A single lysine on a target helix sat in the middle of this site, contacted by both chains of the starting antibody Fv. The target was a HicA family addiction module toxin from an unclassified Streptomyces. All structures were modeled, so every effect on binding is a prediction rather than a measurement.

Target sequence: MARRGTAVAGSGGNSKLGTNKETEALAKIARKQGWTVEVTGGNHLKWTPPPLDKPKKDWTDEDREKQIPEICGLTPVSVAFVKLKNRLVKKGLNPKR

Starting Fv: VH: QVQLQESGPGLVAPSQSLSITCTVSGFSLSSYDVNWVRQPPGKGLEWLGMILLLGEKVYNSALKSRLSISKDNSKSQVFLKMNSLHTDDTARYYCARDLSTAFGYWGQGTTVTVSS VL: DIVLTQSPASLSASVGETVTITCRASGNVDMSVAWYQQKQGKSPQLLVYYANELLDGVPSRFSGSGSGTQYSLKINSLQPDDFGSYYCQHDDEGTTFGGGTKLEIK

Co-folded model of the target and the binder:
């Protein structure tokens, strides 16, 4: 495997991503809610929603849309961080502990 | 079903301001981001900016000094304003709703011609 | 800022042929690439997101691939309905489009 961070990389909730304080805190919140957050190749983060509690054959179009992972640069700041957070909230993340 | 529709002035004189309204249906502006994209005749797509679901704005850095994006969630409307128009601003203007990092839904676009 | 360079700028192909359109990023975009089709006089339509995820309802003869800085859209068994322009897109802090590829069907 040539890259760090794969779809199957660590379910470990506490591993550091190597990013800024705000993003590390958001990742901790997301992992507690069943999200996978991992570093991918090219210095990006991949935020995968928790699996739905129903089989894919029963997914609505909205379910499918909301299961698409979010991608951001490794160290989102300012507007990039707000954009990331809003997208995660849209997919069910509760950003308050 | 998701729909977006742009409404603009058609013809505008140079040095004046452009105002375009994007009216949306089938989704809430409190839940999705809306992007503005333009396309000059015979040319490619140029992203202008966006307004995030909570109201934060992002602009194309080359155009930022002339652009303003706003919205009214209760009216399901997003507004684009561009000041100090040039003939180069002649284009078809689109609004689009996000789908992850892409734009999953587009309006039909409205053509704006900047000419004396 | 990421710059996307599409090639070719234009091409002609016959119905039934397979074509490949490429998108090169100036830096690693790590699968954050989307592809759009735009028929003349119409709005762009999303085909592929996240480099290789086909949007529901798009014919399976379309496929996306690539990694790092190099991405491709492949169209198998061209149909008359496939002519038009194709754009790649990358989203990060803002959004960037490629310059486009015009596909003409002979």
């Amino acid at each position: 495997m040539a890259r760090r961070g794969t779809a199957v990389a660590g379910s470990g909730g506490n591993s550091k991503l190597g990013t800024n304080k705000e993003t590390e805190a958001l990742a901790k919140i997301a992992r507690k809610q069943g999200w996978t957050v991992e570093v991918t190749g090219g210095n990006h983060l991949k935020w995968t929603p928790p699996p739905l509690d129903k089989p894919k054959k029963d997914w609505t179009d909205e379910d499918r849309e909301k299961q698409i992972p979010e991608i951001c640069g490794l160290t989102p700041v300012s507007v990039a961080f707000v954009k990331l957070k809003n997208r995660l909230v849209k997919k069910g993340l509760n950003p308050k502990r | 079903q998701v729909q977006l529709q742009e409404s603009g002035p058609g013809l505008v004189a140079p040095s004046q301001s452009l105002s375009i309204t994007c009216t949306v249906s089938g989704f809430s502006l409190s839940s999705y981001d809306v992007n503005w994209v333009r396309q000059p005749p015979g040319k490619g797509l140029e992203w202008l900016g966006m307004i995030l679901l909570l109201g934060e704005k992002v602009y194309n850095s080359a155009l930022k000094s002339r652009l303003s994006i706003s919205k009214d969630n209760s009216k399901s409307q997003v507004f684009l304003k561009m000041n100090s128009l040039h003939t180069d601003d002649t284009a078809r203007y689109y609004c689009a709703r996000d789908l992850s990092t892409a734009f999953g839904y587009w309006g039909q676009g409205t053509t704006v011609t900047v000419s004396s | 800022d990421i710059v996307l360079t599409q090639s070719p700028a234009s091409l002609s192909a016959s119905v039934g042929e397979t074509v490949t359109i490429t998108c090169r990023a100036s830096g690693n975009v790590d699968m954050s690439v989307a592809w759009y089709q735009q028929k003349q006089g119409k709005s762009p339509q999303l085909l592929v997101y996240y480099a290789n995820e086909l949007l529901d309802g798009v014919p399976s003869r379309f496929s996306g691939s690539g990694s790092g800085t190099q991405y491709s859209l492949k169209i198998n068994s061209l149909q008359p309905d496939d002519f038009g322009s194709y754009y790649c897109q990358h989203d990060d802090e803002g959004t960037t489009f490629g310059g486009g590829t015009k596909l003409e069907i002979k």

Numbering is sequential along each chain, not by an antibody scheme. Binder residues carry VH or VL, and all others are the target's. The central lysine was Lys83, with Asn86, Arg87 and Lys90 further along its helix and Glu65 on another. Each round was compared with the reference, the best design up to that point.

## Round 1: VH Leu99Gly

Predicted binding under VH Leu99Gly was severely impaired. This CDR-H3 leucine had rested against Glu65, and the variant could not be placed reliably on the target. Glycine removes the side chain and loosens the backbone, either of which may have unsettled the loop.

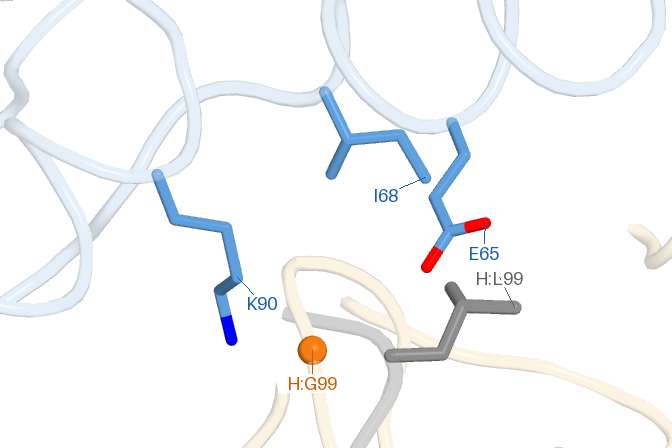
VH Leu99Gly laid onto the earlier pose near Glu65, Ile68 and Lys90, with the old side chain gray, the new orange and target residues blue. Only one of the repeated predictions is pictured each time, with dashes for its possible hydrogen bonds; the discussion ignores those that don't recur across predictions.

## Round 2: VH Ser100Ile

With VH Ser100Ile, engagement was expected to weaken. The CDR-H3 serine had lightly brushed Ile68, Pro69, Glu70, Arg87 and Lys91, whereas the variant's placement was uncertain. A bulky, branched side chain probably did not fit among these neighbors.

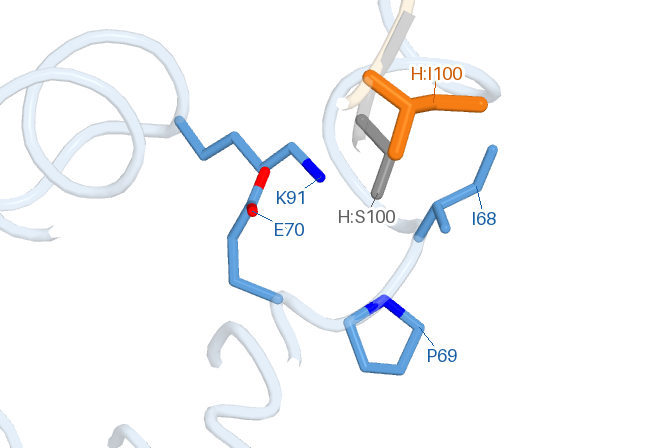
VH Ser100Ile with Ile68, Pro69, Glu70 and Lys91.

## Round 3: VH Asp98Trp + VL Asp30Leu

VH Asp98Trp + VL Asp30Leu was classed as reducing predicted affinity. VH Asp98 had formed a salt bridge with Lys90, while VL Asp30 had hydrogen-bonded to Thr40 and touched His44. Neither replacement could keep those polar bonds, and no dependable pose emerged. Their separate effects were unknown.

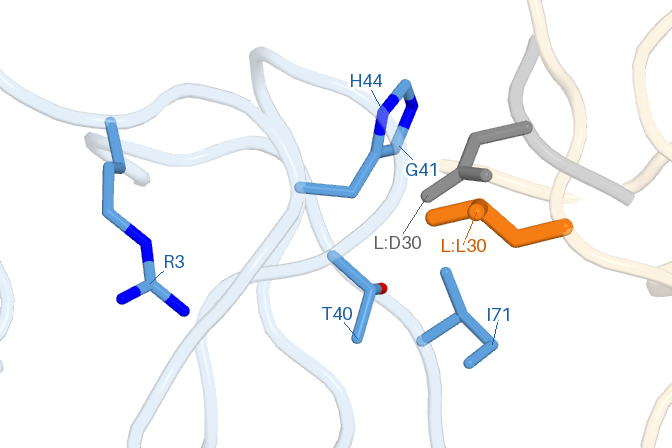
VL Asp30Leu with Arg3, Thr40, Gly41, His44 and Ile71.

## Round 4: VL Asn28Arg

The VL Asn28Arg binder was a predicted hit comparable to the reference, which stayed. The CDR-L1 asparagine had touched Gly42, but arginine found no lasting partner. VL Glu93 gained a hydrogen bond to the Val79 backbone and VL Asp91 lost its salt bridge to Arg87, changes that may have offset each other.

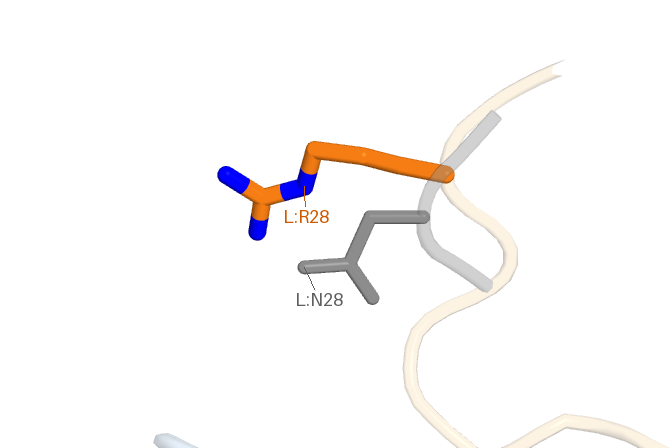
VL Asn28Arg, with the old binder laid onto the new pose and no target residue close enough to draw.

## Round 5: VH Tyr32Trp

Modeled binding under VH Tyr32Trp was greatly improved, and this became the reference. In CDR-H1, tyrosine had lain against Lys90, while tryptophan also reached Glu62 and Lys66. Its broader ring likely suited the long aliphatic stems of these charged residues. VH Tyr105 also gained a hydrogen bond to Glu65.

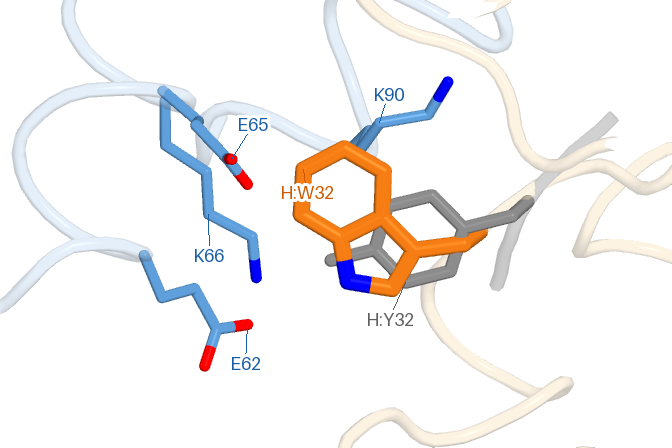
VH Tyr32Trp with Glu62, Glu65, Lys66 and Lys90.

## Round 6: VL Met31Ile

With VL Met31Ile, engagement was predicted to strengthen, and the mutation was carried forward. The flexible CDR-L1 methionine had made no consistent contact, whereas isoleucine settled against Ile71. A compact, stiffer hydrophobe seemed to match this nonpolar spot on a target strand.

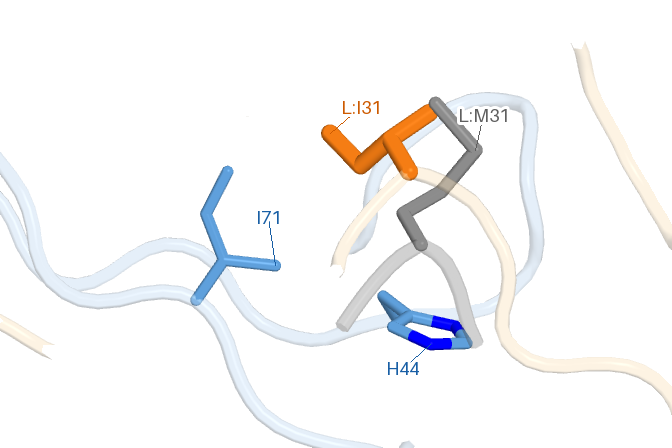
VL Met31Ile with His44 and Ile71.

## Round 7: VH Leu53Tyr

VH Leu53Tyr was classed as sharply reducing computed affinity. The CDR-H2 leucine had contacted Asn86 and Lys90, and tyrosine kept only Lys90. VH Trp32 lost its Lys90 contact and a hydrogen bond to Glu62, despite gains on the VL side. The large ring may have displaced VH from the helix.

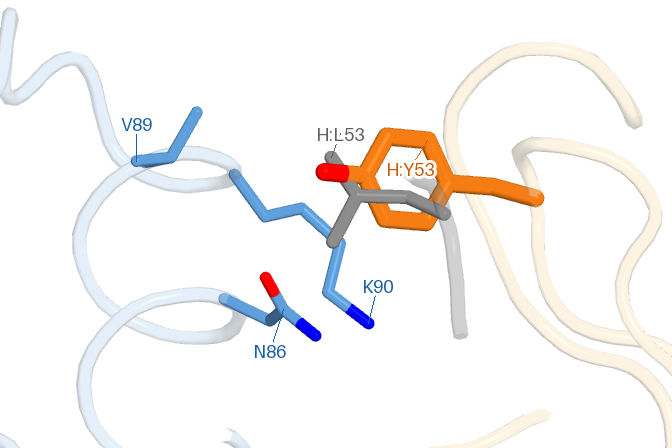
VH Leu53Tyr with Asn86, Val89 and Lys90.

## Round 8: VH Thr101Val + VL Ile31Phe

The VH Thr101Val + VL Ile31Phe binder was a weaker predicted hit than the reference. In CDR-H3, valine kept threonine's contact with Arg87, while the VL phenylalanine traded Ile71 for His44. Leaving Ile71 was a plausible cost, but losing the threonine hydroxyl could also have mattered.

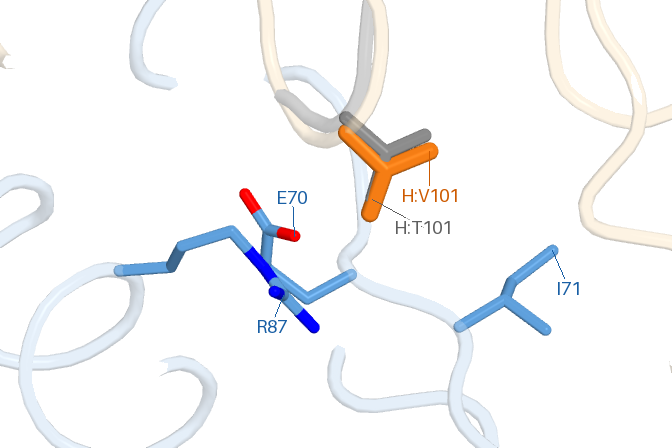
VH Thr101Val with Glu70, Ile71 and Arg87.

## Round 9: VH Leu53Ile + VL Asp30Thr

Predicted binding under VH Leu53Ile + VL Asp30Thr was improved, and both entered the reference. The isoleucine kept Lys90 and made a backbone hydrogen bond with Asn86, as VH Leu54 lost one. The VL threonine only grazed His44 and Gly73, where aspartate had lain against Gly42 and His44. VH Asp33 gained a hydrogen bond to Asn86 and contact with Lys90, and VH Trp32 shifted from Lys90 to Glu65. This reseating may explain the gain, which neither mutation could claim alone.

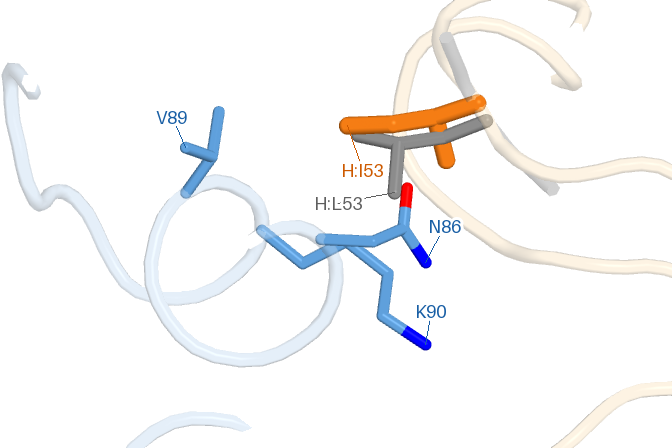
VH Leu53Ile with Asn86, Val89 and Lys90.

## Round 10: VH Arg97Pro

With VH Arg97Pro, engagement was expected to fall steeply. The arginine at the base of CDR-H3 had formed a salt bridge with Glu65, and proline offered no stable contact in return. VH Trp32 also left Glu65. Both the missing charge and proline's constraint on the backbone could have contributed.

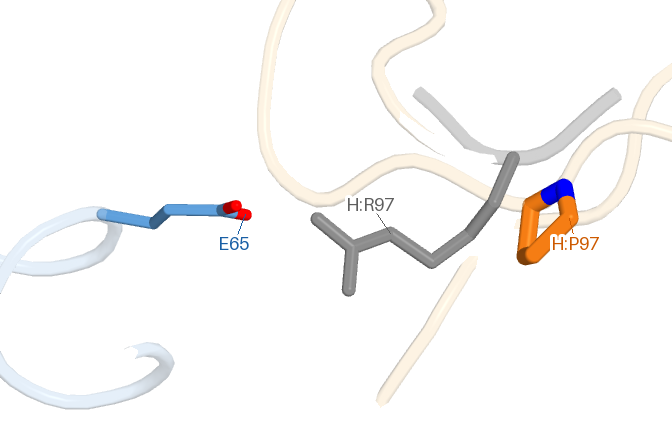
VH Arg97Pro with Glu65.

## Round 11: VL Ile31Arg + VL Tyr49Gln

VL Ile31Arg + VL Tyr49Gln was classed as strongly reducing predicted affinity. Arginine kept the backbone hydrogen bond and contact with His44 but lost Ile71. Glutamine hardly reached Ile68, which the framework tyrosine had covered. Polar side chains probably served these two isoleucines poorly, though the loss could not be apportioned.

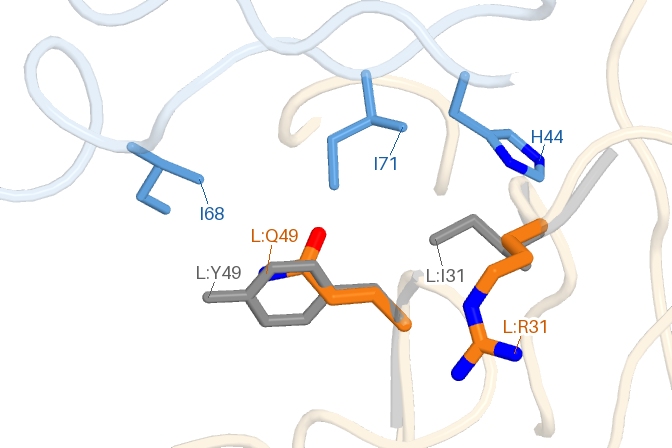
VL Ile31Arg + VL Tyr49Gln with His44, Ile68 and Ile71.

## Round 12: VH Ser100Ala

The VH Ser100Ala binder was predicted to match the reference and was not adopted. Serine by now hydrogen-bonded to Glu70 and Lys91, while alanine only skimmed Ile68, Glu70 and Arg87. Given the earlier isoleucine result, small size appeared to matter more than the hydroxyl.

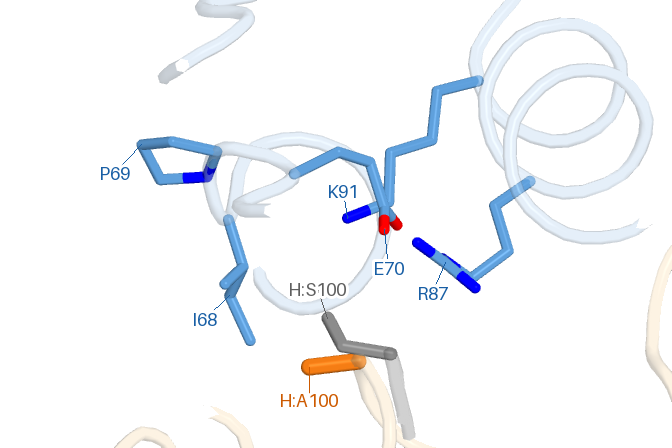
VH Ser100Ala with Ile68, Pro69, Glu70, Arg87 and Lys91.

## Round 13: VH Tyr105Phe + VL Thr30Asp

Modeled binding under VH Tyr105Phe + VL Thr30Asp was impaired. Without the hydroxyl, the CDR-H3 ring lost its hydrogen bond to Glu65 and most of its contact there. The restored VL aspartate leaned on His44, and VH Trp32 lost its bond to Glu62. A weaker hold on these glutamates was a plausible cause, but the aspartate's share was unresolved.

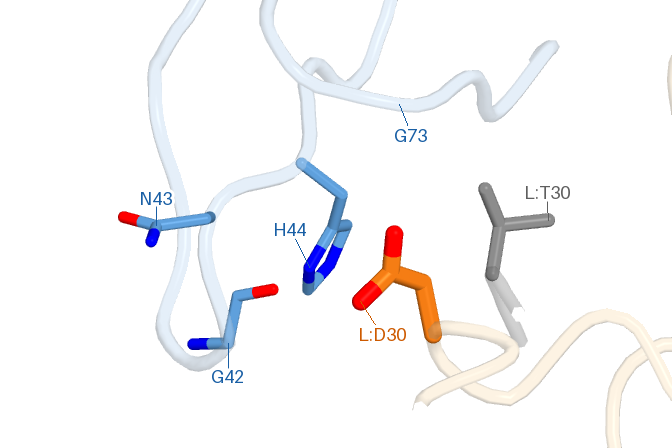
VL Thr30Asp with Gly42, Asn43, His44 and Gly73.

## Round 14: VH Asp33Lys

With VH Asp33Lys, engagement was predicted to drop drastically. This CDR-H1 aspartate had hydrogen-bonded to Asn86 and formed a salt bridge with Lys90. The variant had no trustworthy pose, probably because a positive charge now faced Lys90.

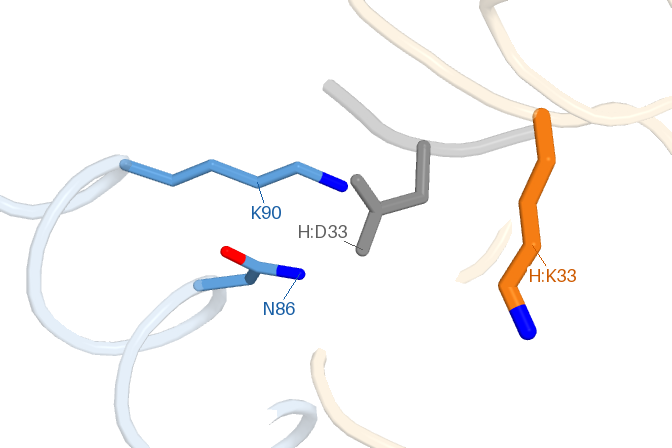
VH Asp33Lys with Asn86 and Lys90.

## Round 15: VH Leu54Phe + VH Thr101Gly

VH Leu54Phe + VH Thr101Gly was classed as lowering computed affinity. In CDR-H2, phenylalanine reached Val89 where leucine had just brushed Asn86, while glycine gave up most of threonine's contact with Arg87. VH Asp33 and VH Ile53 lost packing against Lys90, and VH Trp32 its bond to Glu62. These losses apparently outweighed new contacts elsewhere, whichever mutation caused them.

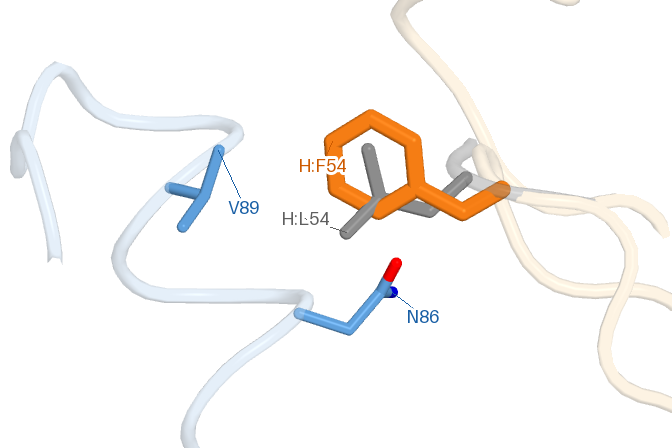
VH Leu54Phe with Asn86 and Val89.

## Round 16: VH Leu99Val

The VH Leu99Val binder was a comparable predicted hit, leaving the reference unchanged. Leucine had rested against Glu65 and Ile68, which the shorter valine only grazed. Since glycine had fared so badly, having a side chain to steady the loop may have mattered more than its reach.

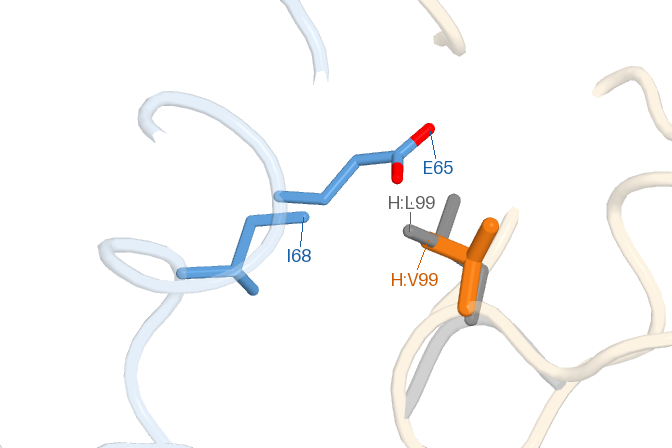
VH Leu99Val with Glu65 and Ile68.

## Round 17: VH Ile53Ala

Predicted binding under VH Ile53Ala was preserved, and the reference stayed. Alanine still touched Lys90, and the backbone hydrogen bond to Asn86 passed to VH Leu54. The position seemed to accept small or medium aliphatic residues, though not tyrosine's bulk.

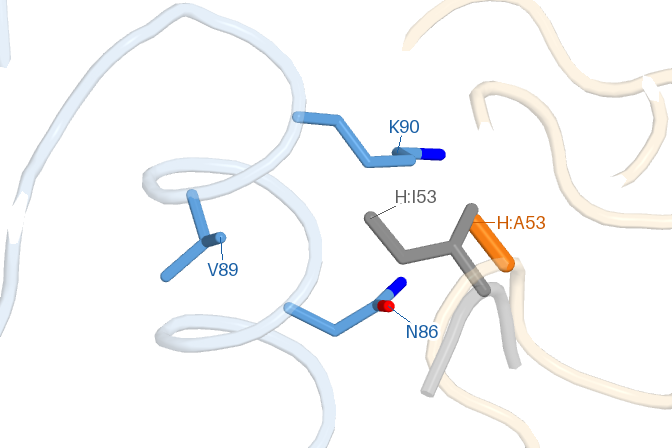
VH Ile53Ala with Asn86, Val89 and Lys90.

## Round 18: VL Thr30Tyr

With VL Thr30Tyr, engagement was expected to stay about level, and the mutation was not kept. Tyrosine lay more fully against His44 and Gly73 than threonine had. However, hydrogen bonds were lost from VL Ile31 to His44, VL Tyr50 to Glu70 and VL Glu93 to Lys83, perhaps canceling the added contact.

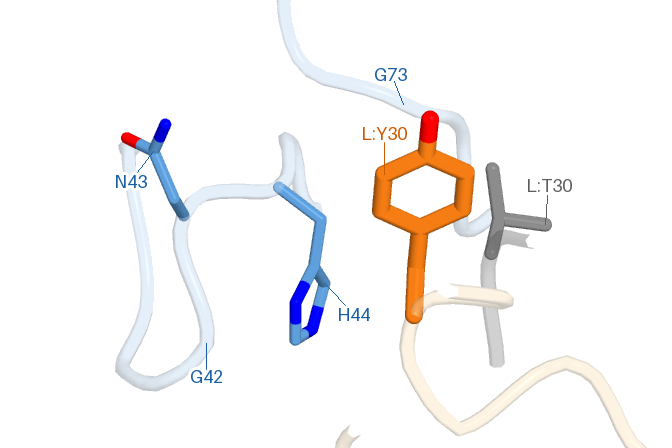
VL Thr30Tyr with Gly42, Asn43, His44 and Gly73.

## What the target favored

The best design was the round 9 reference, carrying VH Tyr32Trp + VH Leu53Ile + VL Asp30Thr + VL Met31Ile. It was predicted to bind far better than the start, with a confidently modeled interface.

Final Fv: VH: QVQLQESGPGLVAPSQSLSITCTVSGFSLSSWDVNWVRQPPGKGLEWLGMILILGEKVYNSALKSRLSISKDNSKSQVFLKMNSLHTDDTARYYCARDLSTAFGYWGQGTTVTVSS VL: DIVLTQSPASLSASVGETVTITCRASGNVTISVAWYQQKQGKSPQLLVYYANELLDGVPSRFSGSGSGTQYSLKINSLQPDDFGSYYCQHDDEGTTFGGGTKLEIK

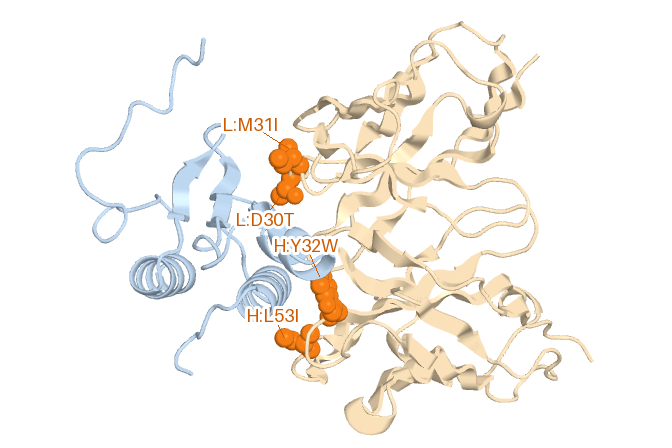
The final complex, with the target pale blue, the binder pale orange and side chains that differ from the start as orange spheres.

The predictions favored complementary charges on both helices: VH Asp33 and VH Asp98 at Lys90, and VH Arg97 at Glu65, supported by VH Tyr105. VL Asp91 and backbone hydrogen bonds from VL Asp92 and VL Glu93 held Lys83, although these positions were never mutated. The clearest individual gains came from a broad aromatic at VH 32, which finally spanned Glu62, Glu65 and Lys66, and a compact hydrophobe at VL 31 against Ile71. VL Tyr49 covered Ile68, and VL Tyr50 met Glu70 and Ile71.

The models preferred a small residue at VH 100 and aliphatic ones at VH 53 and VH 99, while VL 28 and VL 30 tolerated some change. They argued against a positive charge at VH 33, proline at VH 97, glycine at VH 99, tyrosine at VH 53, bulk at VH 100, and polar replacements facing Ile68 and Ile71 together.